# Varying a minibinder against a MerR family regulator

The target was a MerR family transcriptional regulator from Lactobacillaceae, possibly one domain of the full protein.

Target sequence: MQIGEFSRQTDLTIDTLRYYEEVGLLRPTRTAGNHRQYQSKDIDWVNFLKRLKQTGMSIRNMQRYAQLRYIGNQTIPERLILLQKQEAQLNDLMVATQANLDFLHQKMTTYHEMQESDFESH

Starting 82-residue minibinder: MSELFRKVFYFFMYVLDDIPISKEKKKKIKKEGLELLEELMNDPNITKEEAHQIGLEVMEKTFGDHHKITEQDKQDLKDTLN

Co-folded model of the target and the binder:
Amino acid sequence: MQIGEFSRQTDLTIDTLRYYEEVGLLRPTRTAGNHRQYQSKDIDWVNFLKRLKQTGMSIRNMQRYAQLRYIGNQTIPERLILLQKQEAQLNDLMVATQANLDFLHQKMTTYHEMQESDFESH
Amino acid sequence: MSELFRKVFYFFMYVLDDIPISKEKKKKIKKEGLELLEELMNDPNITKEEAHQIGLEVMEKTFGDHHKITEQDKQDLKDTLN
Repeated sequence: MQIGEFSRQTDLTIDTLRYYEEVGLLRPTRTAGNHRQYQSKDIDWVNFLKRLKQTGMSIRNMQRYAQLRYIGNQTIPERLILLQKQEAQLNDLMVATQANLDFLHQKMTTYHEMQESDFESH
Repeated sequence: MSELFRKVFYFFMYVLDDIPISKEKKKKIKKEGLELLEELMNDPNITKEEAHQIGLEVMEKTFGDHHKITEQDKQDLKDTLN
């Protein structure tokens, strides 16, 4: 399929797909007419890249992951290292977010108790 | 279009596509961003540092309250230009 249909199927603008190509995340082939040619398997690959971006993975690490993927399955151990680093970063964020939620919850509990004490002290 | 201009504009669109606003607003922001980049990046001797600063300024101006530029956005643009 060409870039127009691929843009519709991936829900990415043509300009974003050109970014993916420019930075080496996606490597479409060319037709005899010099048009970009995408395969159905590229849809799954782009959807995976979109999920990696949503994890907060840097463009540098996404580029390295893509380079390794295009080499072949022998690079799976190295790709696992990149995913494990991202997992650790997400876990740190989750722990910090939970601590902030606990802080807010404790403060709100204090304020709710103060409101109830004012009513009952009447 | 210079290599640096193309990279800044494509990164601009990469960030814009994830902003949770209407397609009509994205088209308007794209038009405004492209016009500013064309105006500010017309120097044939523009450096990577100048392109980085201009890209951040254009994103801040056109994205407004829809997306606050993060430290990762700043680093990702830098890495895109390298």

The target site included a helical stretch bearing Asp15, Thr16, Arg18, Tyr19, Tyr20 and Glu22, with loop residues Asp11 to Thr13 just before it. It continued across Lys53 and the Gly56 to Ser58 loop to the helical Ile59 and Arg60. The binder's helix 1 lay along the first stretch and reached target Lys53, while helix 4 met target Gly56, Ile59, Arg60 and Tyr19.

All structures and binding changes here were predicted by computation, not observed in experiments. Each variant was built on and compared with the incumbent, the best design up to that point, and every change was in the binder.

## Phe9Trp, Lys30Arg and Asp79Leu

These changes were predicted to be tolerated, leaving binding about level. In helix 1, Trp9 hydrogen-bonded to target Asp15, against which Phe9 had rested, and in helix 2, Arg30 preserved the salt bridge to that aspartate. In helix 4, Leu79 gave up the salt bridge to target Arg60 but lay against both it and Ile59. Gains and losses may have cancelled, and the starting design remained the incumbent.

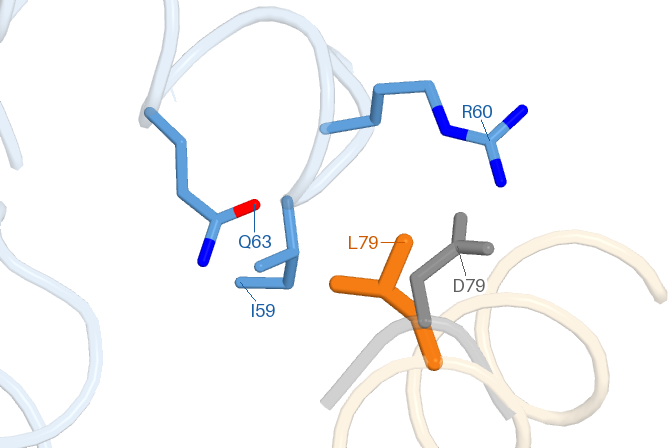
Asp79Leu beside target Ile59, Arg60 and Gln63, with the old side chain gray, the new one orange and target residues blue. Here and below, any dashes link polar atoms that lie close in one sampled model; a bond that most other predictions lack is treated as absent in the text.

## Glu3Lys, Lys7Arg and Gln72Lys

Computed binding went up with this set. Lys7 had simply leaned on target Glu22, whereas Arg7, whose guanidinium offers several hydrogen-bond donors, added a salt bridge and a bond to its backbone. Lys3 grazed the same glutamate, so helix 1 plausibly became a better charge match. In helix 4, Gln72 had bonded to the backbone of target Gly56; Lys72 lay against that glycine and bonded to the Met57 backbone. Although binder Met13 lost its backbone hydrogen bond to target Thr16, all three changes were carried forward.

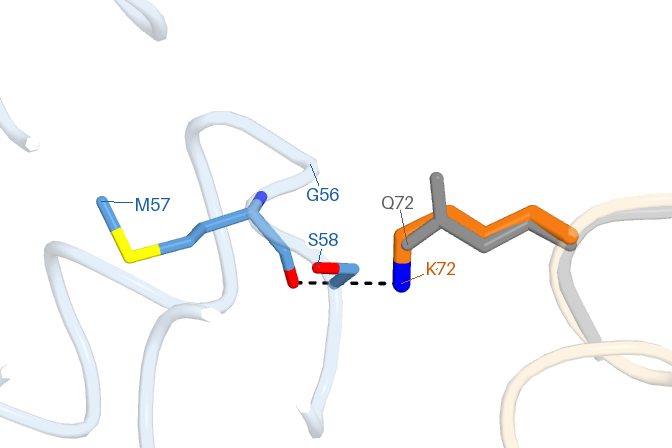
Gln72Lys beside target Gly56, Met57 and Ser58.

## Arg6Tyr and Asp76Ser

Together these were predicted to be severely damaging. Arg6 had formed a salt bridge with target Glu22, but neutral Tyr6 found no stable partner. Asp76 had nestled against target Ile59 and hydrogen-bonded to its backbone, which the shorter Ser76 hardly reached. Either loss could have mattered, and neither change was kept.

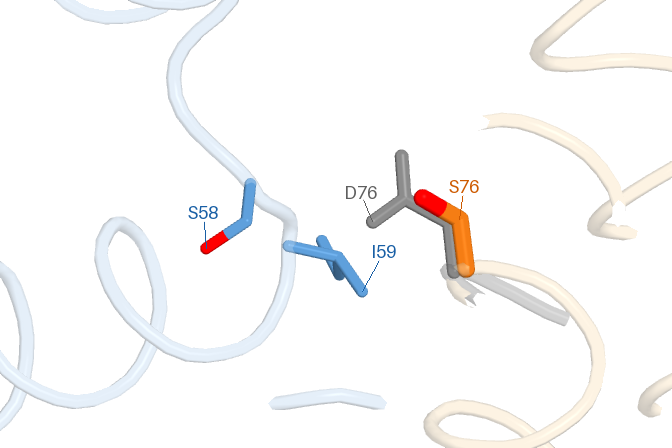
Asp76Ser beside target Ser58 and Ile59.

## Lys3Glu and Thr80Ser

Predicted binding was weaker for this pair. Restoring Glu3 put a negative charge near target Glu22. Ser80, in helix 4, retained threonine's hydrogen bond and packing with target Tyr19. Charge repulsion was the more visible explanation, though the missing methyl group could also have contributed. The incumbent stood.

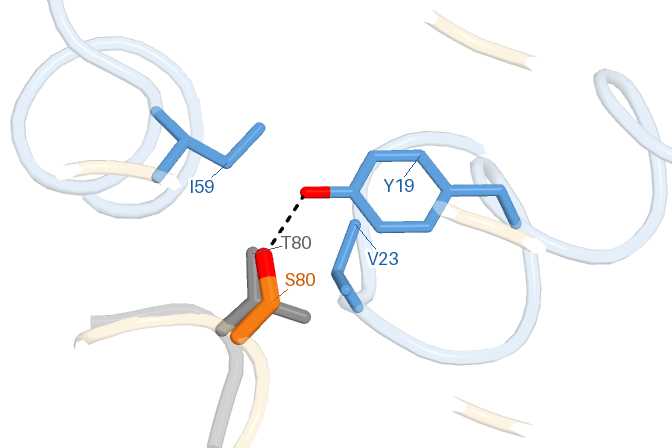
Thr80Ser beside target Tyr19, Val23 and Ile59.

## Tyr14Glu

This single change sent computed binding sharply down. Tyr14, in helix 1, had fitted against target Tyr19, Tyr20 and Lys53, with its backbone hydrogen-bonded to the lysine. Glu14 gained a salt bridge to target Lys53 but lost that backbone bond and the Tyr20 contact. An ion pair apparently could not replace a broad ring among aromatic neighbours, so Tyr14 stayed.

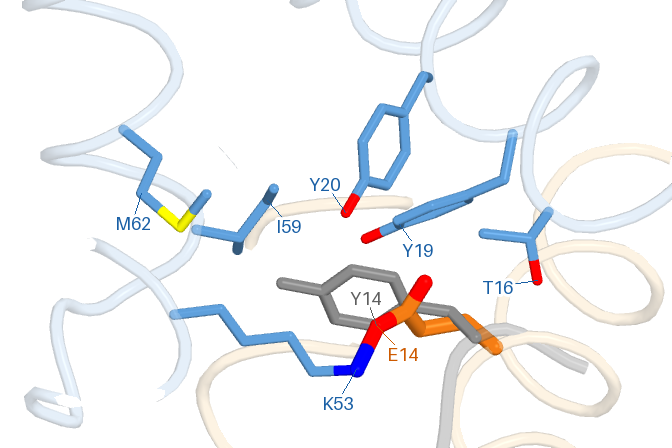
Tyr14Glu among target Thr16, Tyr19, Tyr20, Lys53, Ile59 and Met62.

## Arg7Tyr, Asp18Tyr and Lys30Glu

Predicted binding was far weaker with this trio, which was discarded. The bound arrangement was too uncertain for new contacts to be read. In the incumbent, Arg7, Asp18 and Lys30 had formed salt bridges with target Glu22, Lys53 and Asp15, respectively. Removing or reversing those charges probably spoiled the match.

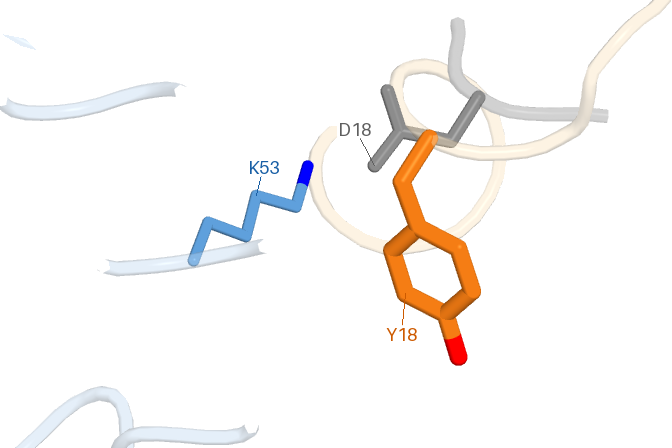
Asp18Tyr beside target Lys53.

## Asp17Glu and Asp79Glu

Lengthening these acidic side chains was predicted to be advantageous. In helix 1, Glu17 kept the aspartate's hydrogen bonds to target Thr13 and Thr16, including the bond to the Thr13 backbone, while its packing shifted from Thr13 to Leu12 and Thr16. Glu79 touched target Ile59 as well as Arg60. An extra methylene may have let either residue settle more snugly, and the pair entered the incumbent.

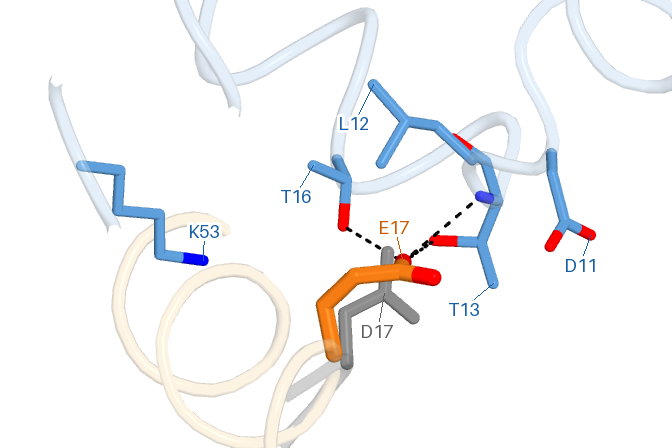
Asp17Glu beside target Asp11, Leu12, Thr13, Thr16 and Lys53.

## Glu17Asp and Asp76Glu

Computed binding fell steeply with these swaps. Asp17 returned to its earlier contacts, giving up the packing against target Leu12 and Thr16. Glu76 retained the aspartate's contacts with target Ile59, yet binder Arg6 and Tyr10 stopped packing against target Glu22, and Lys72 against target Gly56. The longer residue at 76 may have nudged the binder, but the contacts did not fully explain so large a drop. Both changes were dropped.

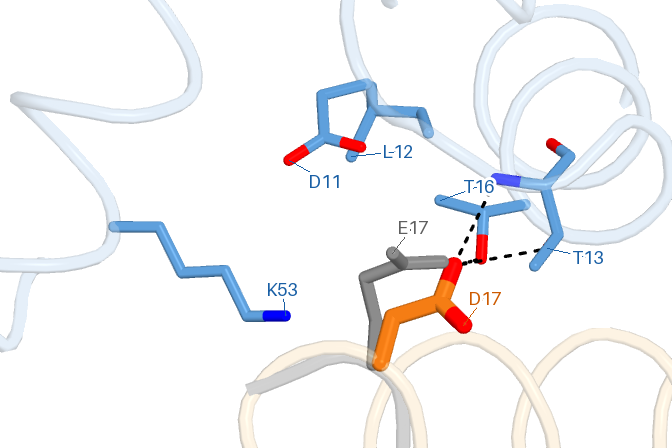
Glu17Asp beside target Asp11, Leu12, Thr13, Thr16 and Lys53.

## Met13His and Thr80Val

This combination was predicted to be highly damaging and was set aside. His13, in helix 1, lay against target Asp15 just as methionine had. Val80 touched target Tyr19 and Ile59 but, lacking a hydroxyl, lost the hydrogen bond to Tyr19. Binder Arg6, Arg7 and Phe9 also shed contacts. The missing hydroxyl was a plausible cause, though its effect could not be separated from the histidine's.

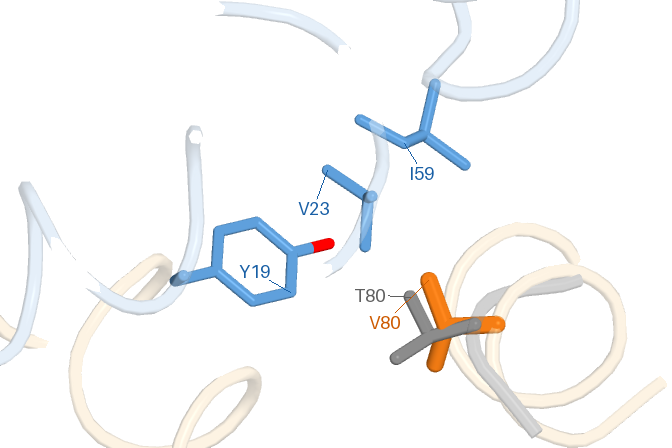
Thr80Val beside target Tyr19, Val23 and Ile59.

## Asn82Asp

Computed binding was essentially unchanged by Asn82Asp. Neither side chain at this terminal loop position made lasting contact with the target, which probably explained the indifference. Asn82 was retained.

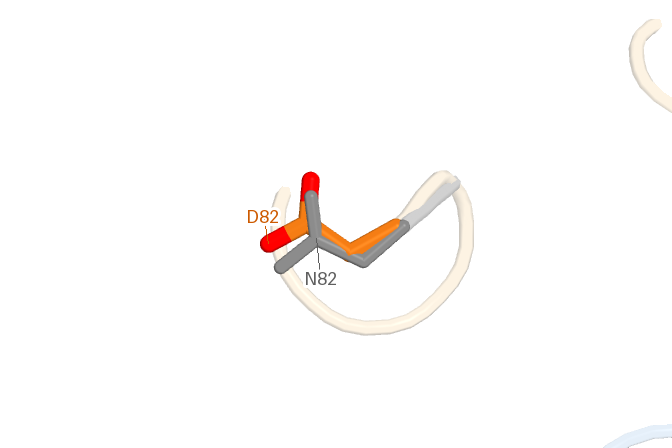
Asn82Asp, with no target residue close enough to be drawn.

## Arg6Tyr and Phe9Thr

These helix 1 changes made predicted binding much weaker and were not kept. Tyr6 again lost the salt bridge to target Glu22, and the small Thr9 no longer reached target Asp15. Arg6Tyr had now appeared in two poor variants, suggesting that the arginine mattered, although it was never changed alone.

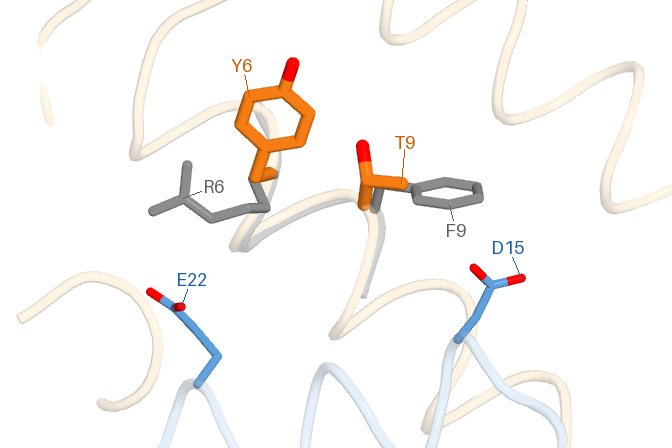
Arg6Tyr and Phe9Thr beside target Asp15 and Glu22.

## Met13Ala

On its own, Met13Ala was predicted to be advantageous. Alanine still touched target Asp15, and its backbone recovered the hydrogen bond to target Thr16 that methionine had made in only some designs. A small, helix-favoring residue may have let helix 1 sit closer. Ala13 joined the incumbent.

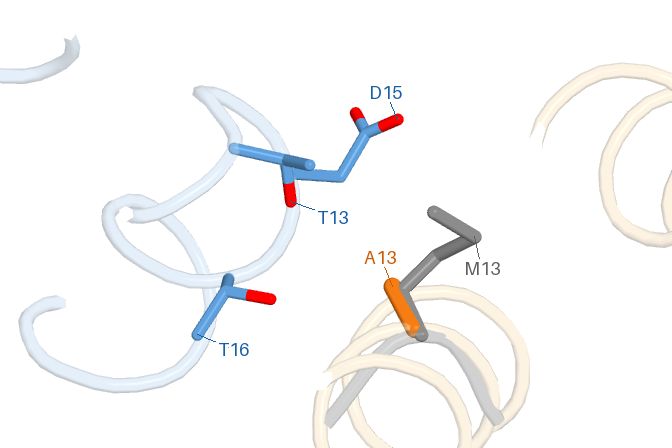
Met13Ala beside target Thr13, Asp15 and Thr16.

## Glu79Ala

This truncation was predicted to be tolerated, with no clear gain or loss. Ala79 only brushed target Arg60 and lost Ile59, which binder Tyr14 now touched. The glutamate's packing therefore seemed dispensable, but the incumbent kept it.

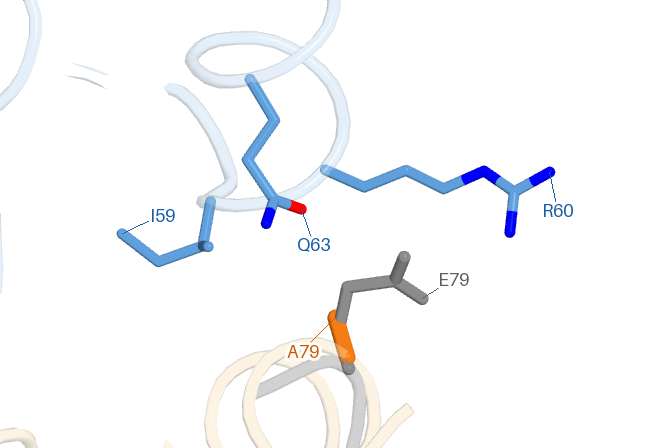
Glu79Ala beside target Ile59, Arg60 and Gln63.

## Ala13Trp, Tyr14Trp and Asp76Ser

Computed binding dropped a long way with this set, which was not adopted. Trp14 kept tyrosine's partners and also reached target Leu25, Ile59 and Met62. However, Trp13 pressed against target Asp15 and Thr16 without alanine's backbone hydrogen bond, and Ser76 again lost the bond to the target Ile59 backbone. Wider packing did not rescue the combination, and the worth of Trp14 alone remained unknown.

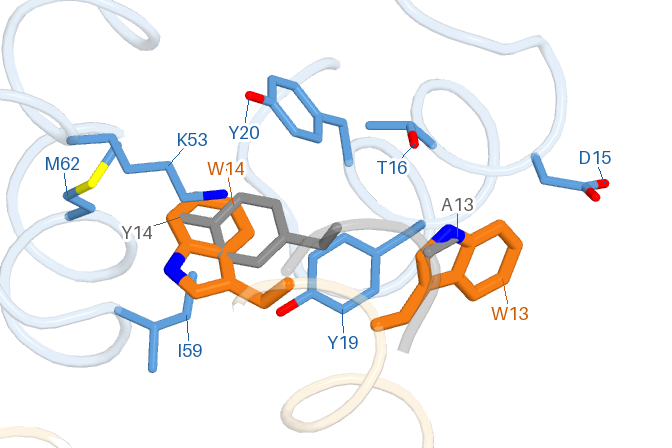
Tyr14Trp and Ala13Trp among target Asp15, Thr16, Tyr19, Tyr20, Lys53, Ile59 and Met62.

## Glu79Asp

Predicted binding held about steady on returning to aspartate. Asp79 stayed against target Arg60 but no longer reached Ile59. This suggested that Glu17 had supplied most of the earlier benefit of Asp17Glu with Asp79Glu. The incumbent was unchanged.

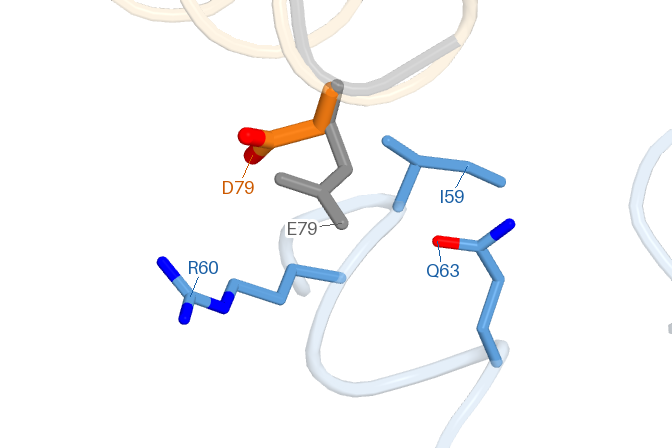
Glu79Asp beside target Ile59, Arg60 and Gln63.

## Phe11Asp, Lys72Asn and Glu79Arg

These changes were predicted to be very damaging and were rejected. No reliable complex emerged, so only the old contacts offered clues. Asp11 removed a helix 1 ring that had rested on target Tyr19, Asn72 shortened the side chain that had reached target Gly56 and Met57, and Arg79 placed a positive charge where target Arg60 might repel it.

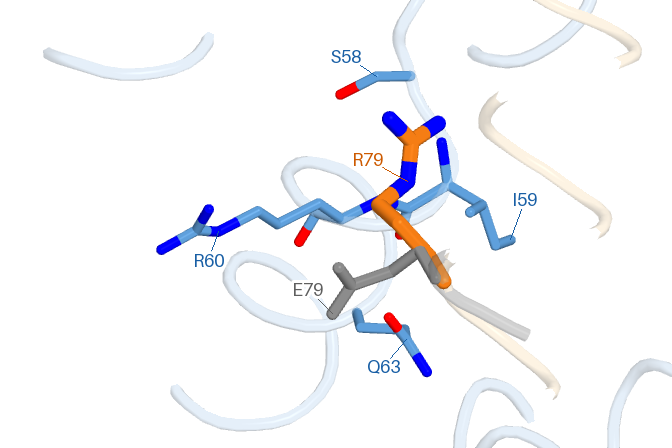
Glu79Arg, with the variant laid onto the earlier design's pose, beside target Ser58, Ile59, Arg60 and Gln63.

## Ala13Lys, Glu17Leu and Lys72Leu

Predicted binding was much weaker here, and the incumbent stayed. Again the binder could not be placed with confidence. Leucine side chains cannot make the hydrogen bonds that Glu17 had made with target Thr13 and Thr16, or Lys72 with the target Met57 backbone. Lys13 also restored bulk where alanine had done well. Any of these could have contributed.

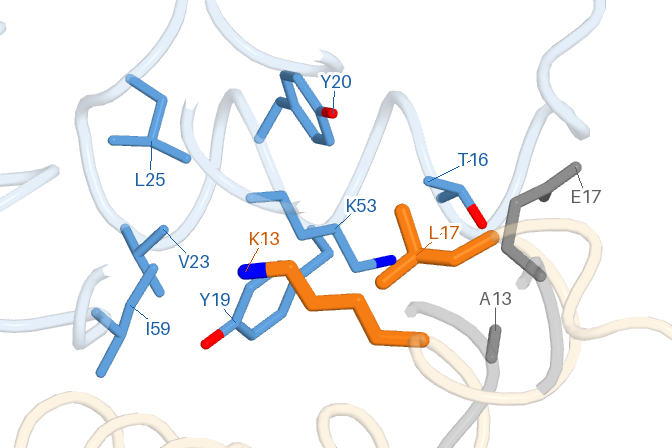
Glu17Leu and Ala13Lys, with the variant laid onto the earlier design's pose, near target Thr16, Tyr19, Tyr20, Val23, Leu25, Lys53 and Ile59.

## The final design

The best design overall carried Glu3Lys, Lys7Arg, Met13Ala, Asp17Glu, Gln72Lys and Asp79Glu. Its predicted binding was far stronger than the starting design's, and its interface was modelled with confidence.

Final sequence: MSKLFRRVFYFFAYVLEDIPISKEKKKKIKKEGLELLEELMNDPNITKEEAHQIGLEVMEKTFGDHHKITEKDKQDLKETLN

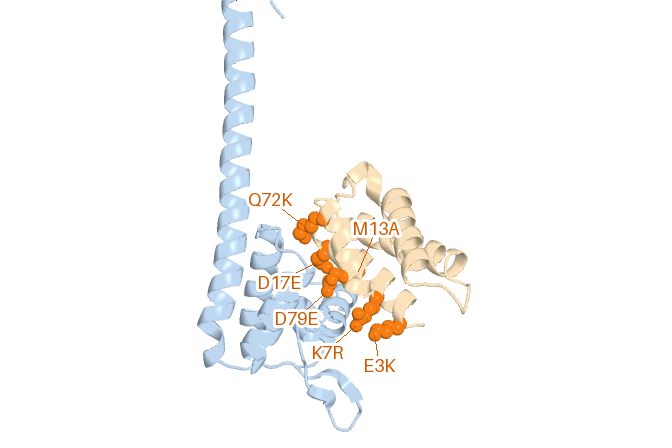
The whole final complex, with the target pale blue, the binder pale orange and side chains that differ from the start shown as orange spheres.

## What this target wants from a binder

The predictions favored an aromatic centre on helix 1, with binder Tyr10, Phe11 and Tyr14 around target Tyr19, and Tyr14 also meeting target Tyr20 and Lys53. Nearby, they favored a small alanine at 13 and a glutamate at 17 to bond with target Thr13 and Thr16. Only the preferences at 13 and 14 came directly from single changes; the others rested on grouped changes or modelled contacts.

Complementary charges surrounded that centre: binder Arg6 and Arg7 faced target Glu22, with Lys3 nearby, while Lys23 paired with target Asp11, Lys30 with target Asp15, and Asp18 with target Lys53. On helix 4, the favored designs used Lys72 and Asp76 to bond with the backbone of target Met57 and Ile59, and a hydroxyl at 80 for target Tyr19. Binder position 79 accepted glutamate, aspartate or alanine, and 82 accepted aspartate.

The predictions argued against glutamate in place of the ring at 14 and, less directly, against bulk at 13, loss of the ring at 9 or 11, removal of the arginines at 6 and 7, a shorter or longer side chain at 76, and like charges facing target Asp15, Glu22 or Arg60.